Researcher: The target is a CdiI immunity protein domain-containing protein from Micromonospora.

Target sequence: MPFETLTYLAQWFHQDYDLLAPTPADLVRDFLATEEPQTVEELRRDLDQLAATDPTEEEVRALWLDHARSSYDPVQHGSSYLEWIRQIREIVAAGS

Starting nanobody, numbered sequentially along the chain: DVQLVESGGGLVQPGGSLRLSCAASESISFKYLMAWYRQGPGEQRELVAVIHRDGTIEYADSVKGRFTISRDNAKNMVYLLMSNLRPEDTAVYYCNRGQGRPWGQGTQVTVSS

The two are predicted to dock like this:
Amino acid sequence: MPFETLTYLAQWFHQDYDLLAPTPADLVRDFLATEEPQTVEELRRDLDQLAATDPTEEEVRALWLDHARSSYDPVQHGSSYLEWIRQIREIVAAGS
Amino acid sequence: DVQLVESGGGLVQPGGSLRLSCAASESISFKYLMAWYRQGPGEQRELVAVIHRDGTIEYADSVKGRFTISRDNAKNMVYLLMSNLRPEDTAVYYCNRGQGRPWGQGTQVTVSS
Repeated sequence: MPFETLTYLAQWFHQDYDLLAPTPADLVRDFLATEEPQTVEELRRDLDQLAATDPTEEEVRALWLDHARSSYDPVQHGSSYLEWIRQIREIVAAGS
Repeated sequence: DVQLVESGGGLVQPGGSLRLSCAASESISFKYLMAWYRQGPGEQRELVAVIHRDGTIEYADSVKGRFTISRDNAKNMVYLLMSNLRPEDTAVYYCNRGQGRPWGQGTQVTVSS
């Protein structure tokens, strides 16, 4: 299935995710520090593949909230789904 | 892959105490956050306690003041000391590196008179 590792990342954002890290970006950094290099590379490929589809806000929302069942809604925190994906990509590109 | 094995569960009366242990199958550097979760009958798994890489600790409100997470880096162990146990603490308890796969088998804690 496409975007399996991005879905896995999204599942780290369960109903109590704010106890795991002070910010959503920090939780992504914790994921990168915790997971094996192969998983991190799979995430990078998922993010690149998603970006190449030129997705809409609703397409990313459906992936992040409906499919992955994440408890973090970027829109409710002053961001957008496209901006959130871009932020994740930047964090992954900076390395972990 | 690192395997995590939970132990220390059992049957205890309300008000009692237990110490849960989480042992790594291989040496791990505590460059990971470590967490305890629990799952009661028919419930979703919920976070109980976190110890971050820098030693910062967080607890779910339901256990704050009663449970203590700690770790021993030399032994590759994480502990959960549970005090003043209540029937609602009955669950299978799991430790984890954040929310990562795979999950261990957990250890059953049953609080009943």

Modeller: All the structures and binding effects here are computer predictions, not measurements.

Researcher: The binder's H52, in CDR2, hydrogen-bonds to the backbone of target L19 and L20 and rests against L20. Does H52→L make the binder less sticky?

Modeller: Yes, far less, by prediction. No reliable bound pose emerges. Leucine's side chain cannot form hydrogen bonds, which probably removes an anchor.

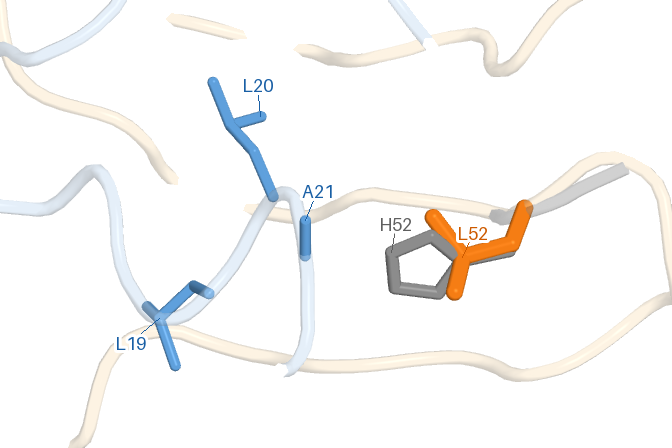
H52→L overlaid on the earlier pose near target L19, L20 and A21, with the old side chain gray, the new one orange and target residues blue. These views use one predicted model apiece and draw its polar contacts as dashes; a bond that most other predictions lack is treated as absent in the text.

Researcher: In CDR1, I28 has no steady target contact and L33 touches target D30. Is I28→V/L33→M worth it?

Modeller: Probably, yes. Binding is predicted to improve, making this the best design so far. M33 keeps D30 and also reaches target L20, while V28 makes no lasting contact. Methionine's longer, flexible chain may fill the gap better, though neither substitution appears alone.

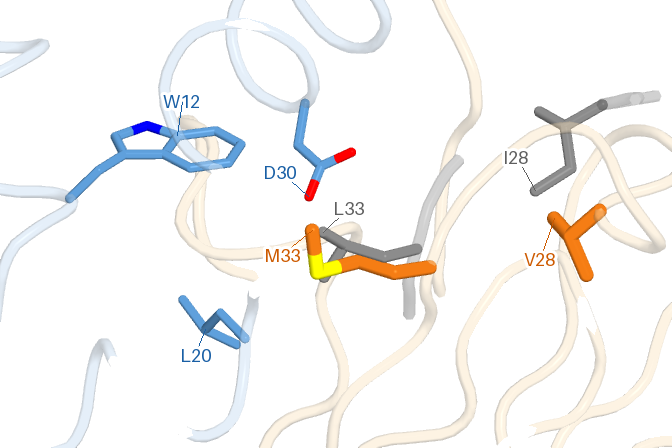
I28→V/L33→M, with target W12, L20 and D30.

Researcher: E58 in CDR2 lies against target L19. Claim: E58→K binds better than the best design so far. Agree?

Modeller: Disagree; the prediction is about equal, so E58 stays. Lysine touches L19 too, suggesting that the side chain's carbon stretch matters more than its charge.

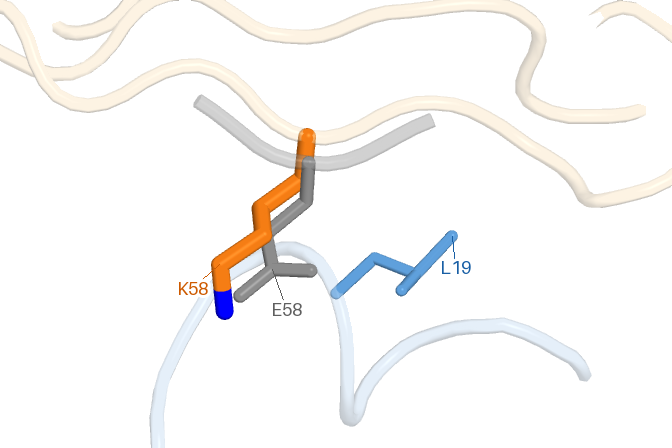
E58→K beside target L19.

Researcher: R101 in CDR3 packs against target Y8, hydrogen-bonds to it through the backbone, and also bonds to Q11. What would you anticipate from R101→T?

Modeller: A steep predicted decline, with no trustworthy pose. Short, branched threonine probably cannot cover Y8 or reach Q11 as arginine does.

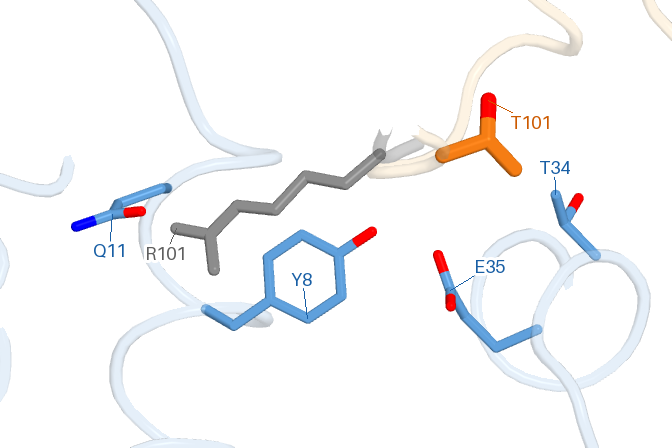
R101→T overlaid on the earlier pose, near target Y8 and Q11.

Researcher: R97, also in CDR3, leans on target T34. Does R97→K weaken the grip?

Modeller: No, predicted binding is about the same, and R97 is retained. Lysine still meets T34, so another long, positive side chain seems able to serve.

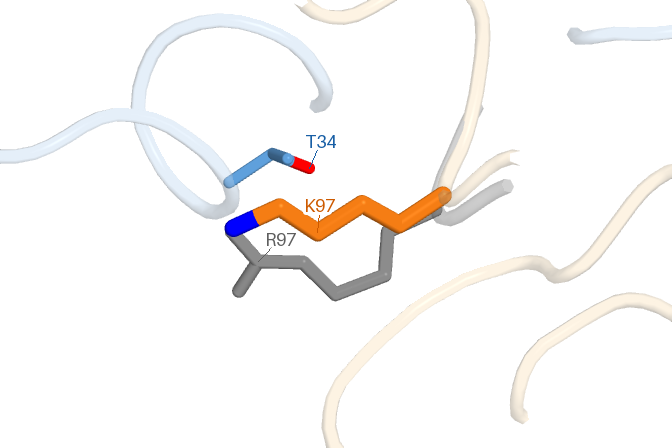
R97→K beside target T34.

Researcher: Back to H52 and its bonds to the target backbone at L19 and L20. Is H52→Y worthwhile?

Modeller: Probably not; predicted binding falls sharply, and the model cannot place the binder with confidence. Tyrosine can donate a hydrogen bond, but from much farther out. Alongside the leucine result, this suggests the site needs histidine's compact shape and polar ring together.

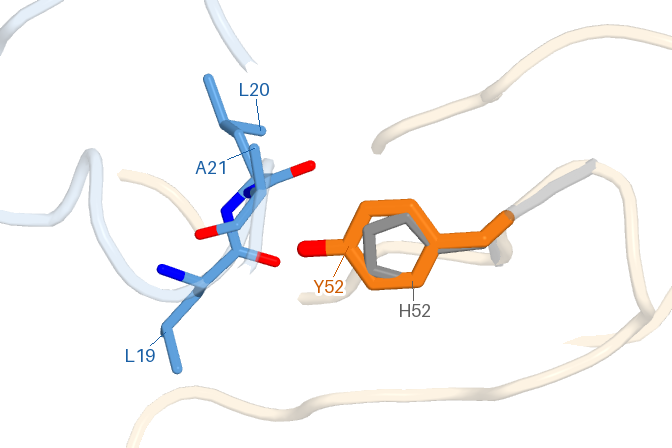
H52→Y overlaid on the earlier pose, near target L19, L20 and A21.

Researcher: Claim: R101→H, replacing the arginine that meets target Y8 and Q11, improves binding. Your view?

Modeller: I disagree; it is predicted to bind far worse, with no dependable pose. Histidine is shorter and mostly neutral, so like threonine it may lack the reach or the charge.

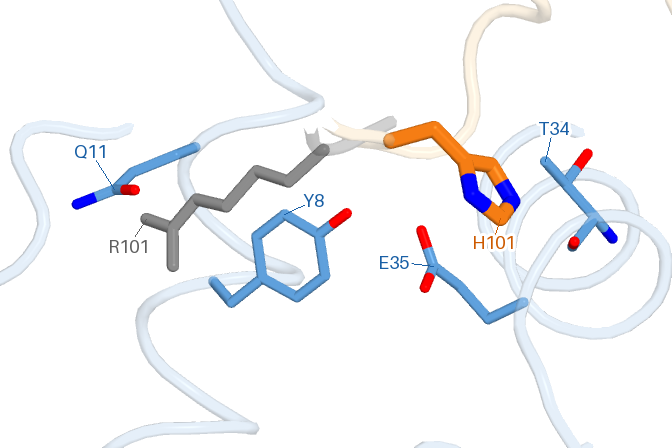
R101→H overlaid on the earlier pose, near target Y8 and Q11.

Researcher: G100 in CDR3 only grazes target Y8, W12 and E35. What do you expect from G100→V?

Modeller: A predicted improvement, and it becomes the best design so far. Valine settles against W12, although the binder's Q99 loses touch with target H14. A small hydrophobic group probably covers part of the tryptophan that glycine leaves bare.

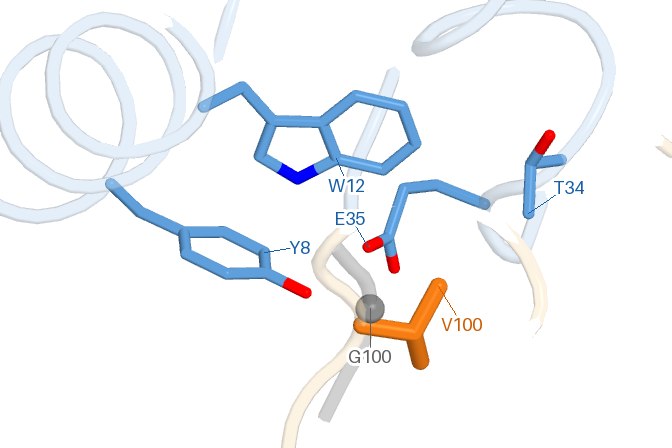
G100→V, with target Y8, W12, T34 and E35.

Researcher: Q99 now packs against target W12 and makes a backbone hydrogen bond to it. Is the binder less sticky with Q99→P?

Modeller: Yes, much less in the prediction, and no convincing pose remains. Proline lacks a backbone NH and restricts the loop's shape, either of which could disrupt the bond to W12.

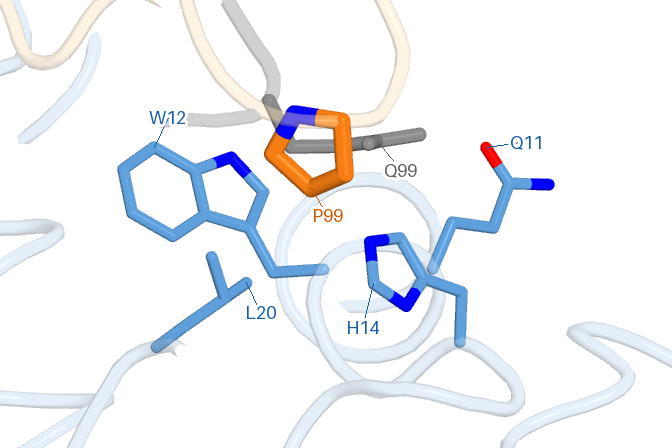
Q99→P, with target Q11, W12, H14 and L20.

Researcher: I'm thinking about V100→D, where valine sits against target W12. Worth it?

Modeller: Probably not; a large loss is predicted, and the binding pose is uncertain. Aspartate would put a charge against the tryptophan and near target E35, probably a poor exchange for hydrophobic contact.

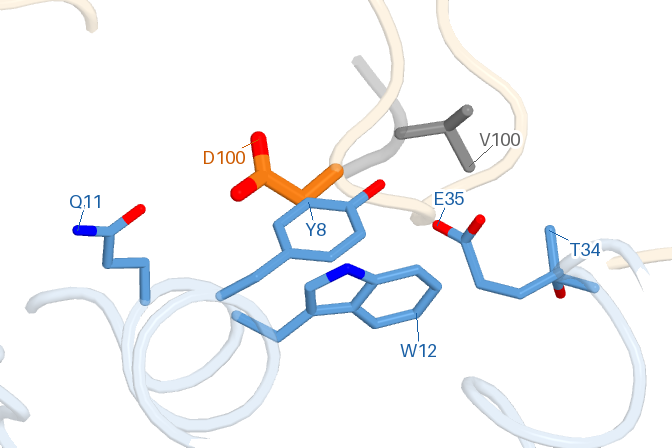
V100→D overlaid on the earlier pose, near target W12 and E35.

Researcher: G98 in CDR3 just brushes target W12. Claim: G98→R makes a better binder. Agree?

Modeller: Disagree; the computed result is far worse, without a credible pose. There may be too little room for a large side chain, or the loop may need glycine's backbone freedom.

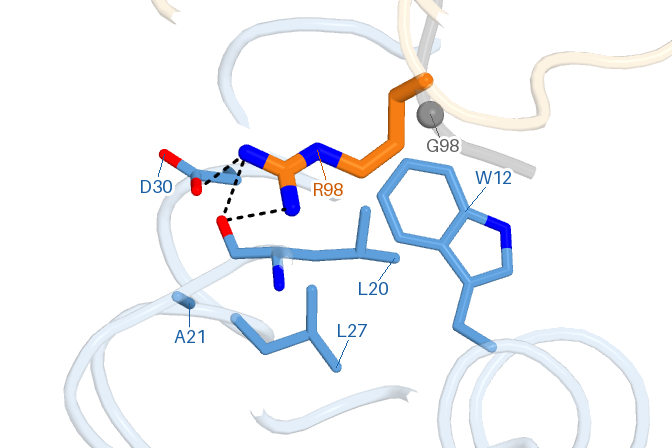
G98→R, with target W12, L20, L27 and D30.

Researcher: Y32 in CDR1 rests on target T34, and E58 on L19. What outcome would you anticipate for Y32→R/E58→Y?

Modeller: A large decline in predicted binding. R32 touches target A33 instead, Y58 still meets L19, and the binder's R97 loses a hydrogen bond to the T34 backbone. A weaker hold on T34 could explain it, but either substitution may be responsible.

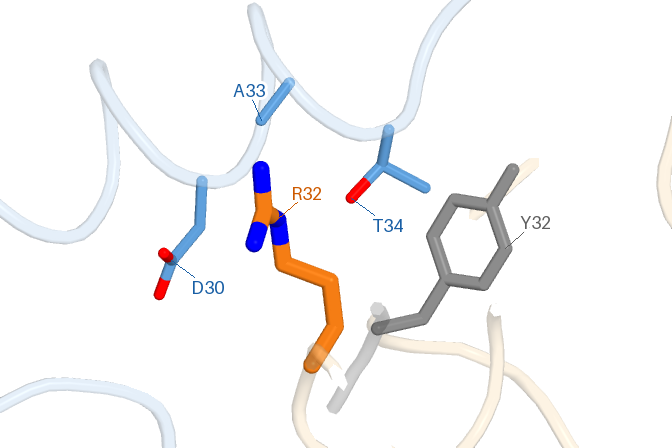
Y32→R, with target D30, A33 and T34.

Researcher: Does Q99→F, at the glutamine that touches and backbone-bonds to target W12, reduce stickiness?

Modeller: No, it is predicted to be stickier, and this is now the best design so far. F99 preserves the backbone bond and packs against target Q11, W12 and H14. Its broad, flat ring seems well suited to this partly aromatic patch.

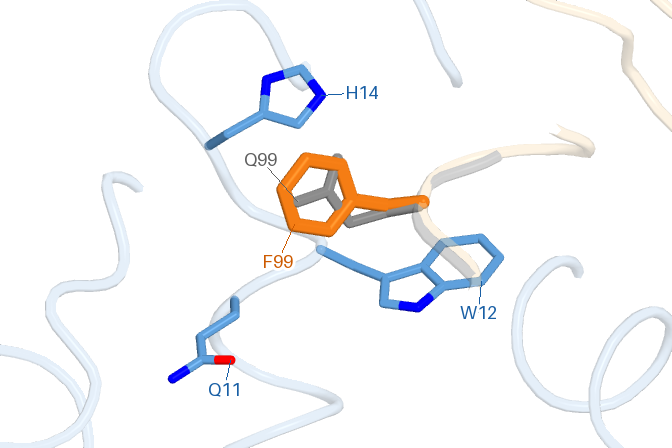
Q99→F among target Q11, W12 and H14.

Researcher: Y32 contacts target T34, while R101 has its packing and backbone bond with Y8. Is Y32→N/R101→E worth making?

Modeller: Probably not; binding is expected to drop a long way. N32 has no steady contact, whereas E101 keeps both interactions with Y8. Losing the tyrosine's packing could hurt, as could adding negative charge against an acidic target; this mutant cannot separate the two.

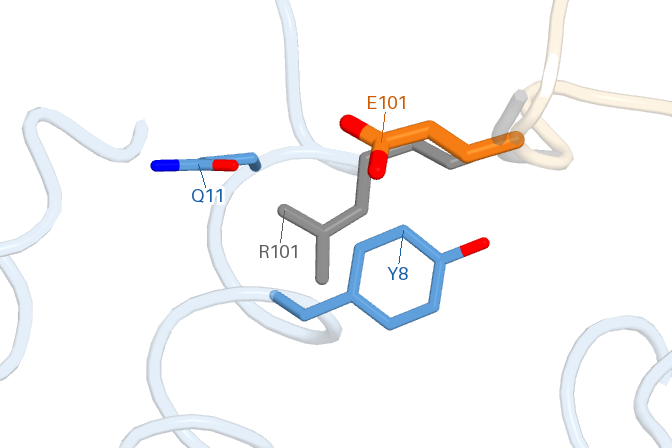
R101→E, with target Y8 and Q11.

Researcher: Y32 and R97 both touch target T34, and R97 bonds to its backbone. Claim: Y32→I/R97→N beats the best design so far. Agree?

Modeller: Disagree; it is predicted to be much weaker, and no clear pose is found. Both replacements are shorter, so the binder may lose two holds on T34 at once. Their separate effects are unknown.

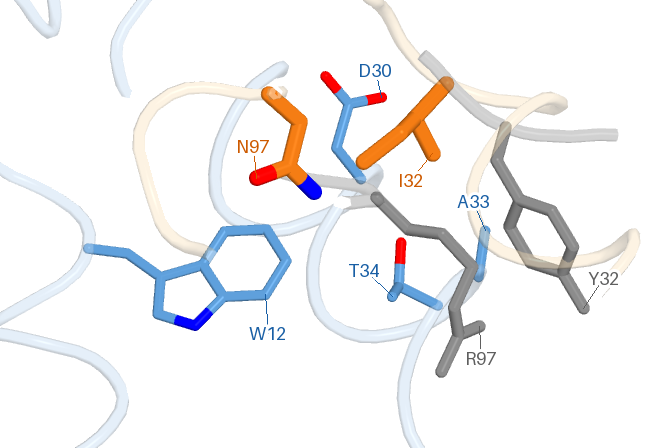
Y32→I/R97→N, with target W12, D30, A33 and T34.

Researcher: G98 now has only glancing contact with target W12 and L20. What would G98→Y do?

Modeller: Predicted binding declines. Tyrosine packs against target W12, D30 and T34 and hydrogen-bonds to D30. However, the binder's M33 loses its contact with D30, R97 its packing on T34, and F99 its backbone bond to W12. The ring seems to gain contacts by displacing its neighbours, and crowding would fit the arginine result too.

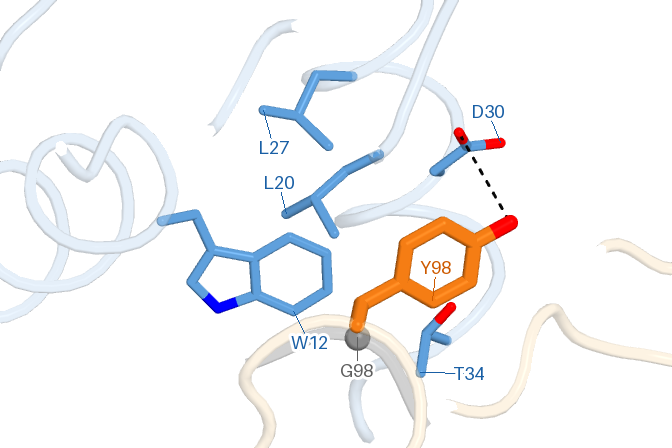
G98→Y, with target W12, L20, L27, D30 and T34.

Researcher: F99 covers target Q11, W12 and H14, with a backbone bond to W12. Does F99→G loosen binding?

Modeller: Yes, greatly, according to the prediction, which offers no reliable pose. Glycine removes all the side-chain packing and probably leaves the loop floppier.

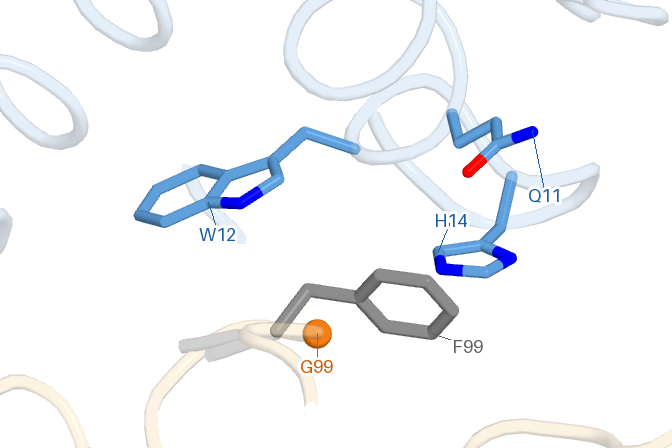
F99→G, with target Q11, W12 and H14.

Researcher: And F99→L, at those same contacts. Worth it?

Modeller: Probably not; a large fall is predicted. Leucine keeps W12, H14 and the backbone bond, and adds a backbone bond to target Y8, while the binder's V100 gains T34. Only the Q11 contact goes, so the contacts hardly explain the size of the loss. A branched chain may fit less well than a flat ring.

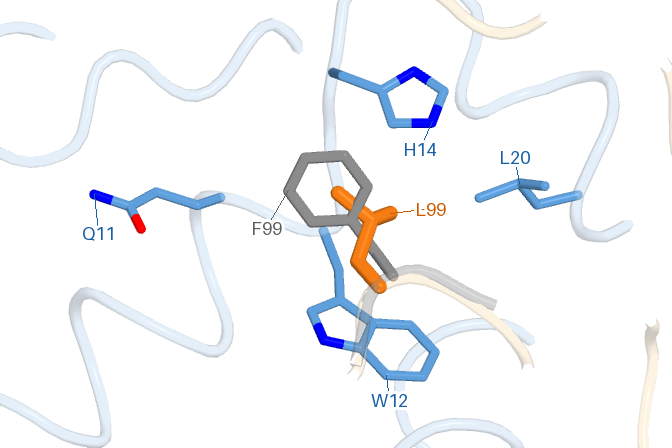
F99→L, with target Q11, W12, H14 and L20.

Researcher: Claim: E58→W, where glutamate lies against target L19, gives a better binder. Agree?

Modeller: Disagree; modelled binding is far worse. W58 still touches L19 and the binder's V100 gains target T34, but framework L47 loses target H14. The bulky ring may shift how the binder sits, something slender lysine apparently avoids.

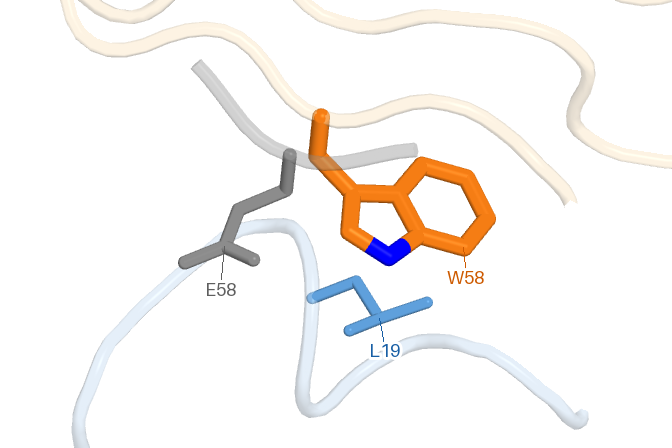
E58→W beside target L19.

Researcher: Which design comes out best overall?

Modeller: The one carrying I28→V/L33→M/Q99→F/G100→V. It is predicted to bind far better than the starting nanobody, with a confidently modelled interface.

Final sequence: DVQLVESGGGLVQPGGSLRLSCAASESVSFKYMMAWYRQGPGEQRELVAVIHRDGTIEYADSVKGRFTISRDNAKNMVYLLMSNLRPEDTAVYYCNRGFVRPWGQGTQVTVSS

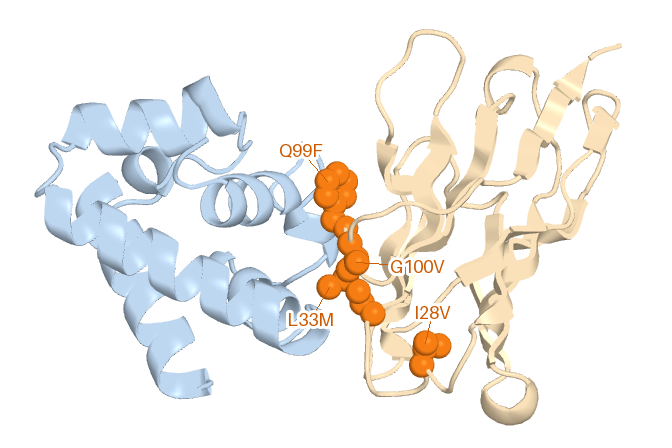
The whole final complex, with the target pale blue, the binder pale orange and side chains that differ from the start as orange spheres.

Researcher: What does this target want from a binder?

Modeller: The predictions favor a CDR3 fitted closely around target W12: glycine at 98, an aromatic ring at 99 with its backbone hydrogen bond intact, and a small hydrophobic residue at 100. They also favor arginine at 101 against target Y8, histidine at 52 bonding to the L19 backbone, and methionine at 33, seen only together with V28, spanning L20 and D30.

Target T34 is held by the binder's Y32 and a long, positive side chain at 97, though Y32 changes only in paired substitutions. At 58, slender glutamate or lysine suits target L19. The binder's Y37 and L47 against target H14, and its R53 salt bridge to D30, are present in both the starting and final designs, but are never varied.

The predictions argue against bulk at 58 or 98, proline, glycine or leucine at 99, aspartate at 100, and replacing H52 or R101. Extra contacts appear to help only when the neighbouring anchors stay in place.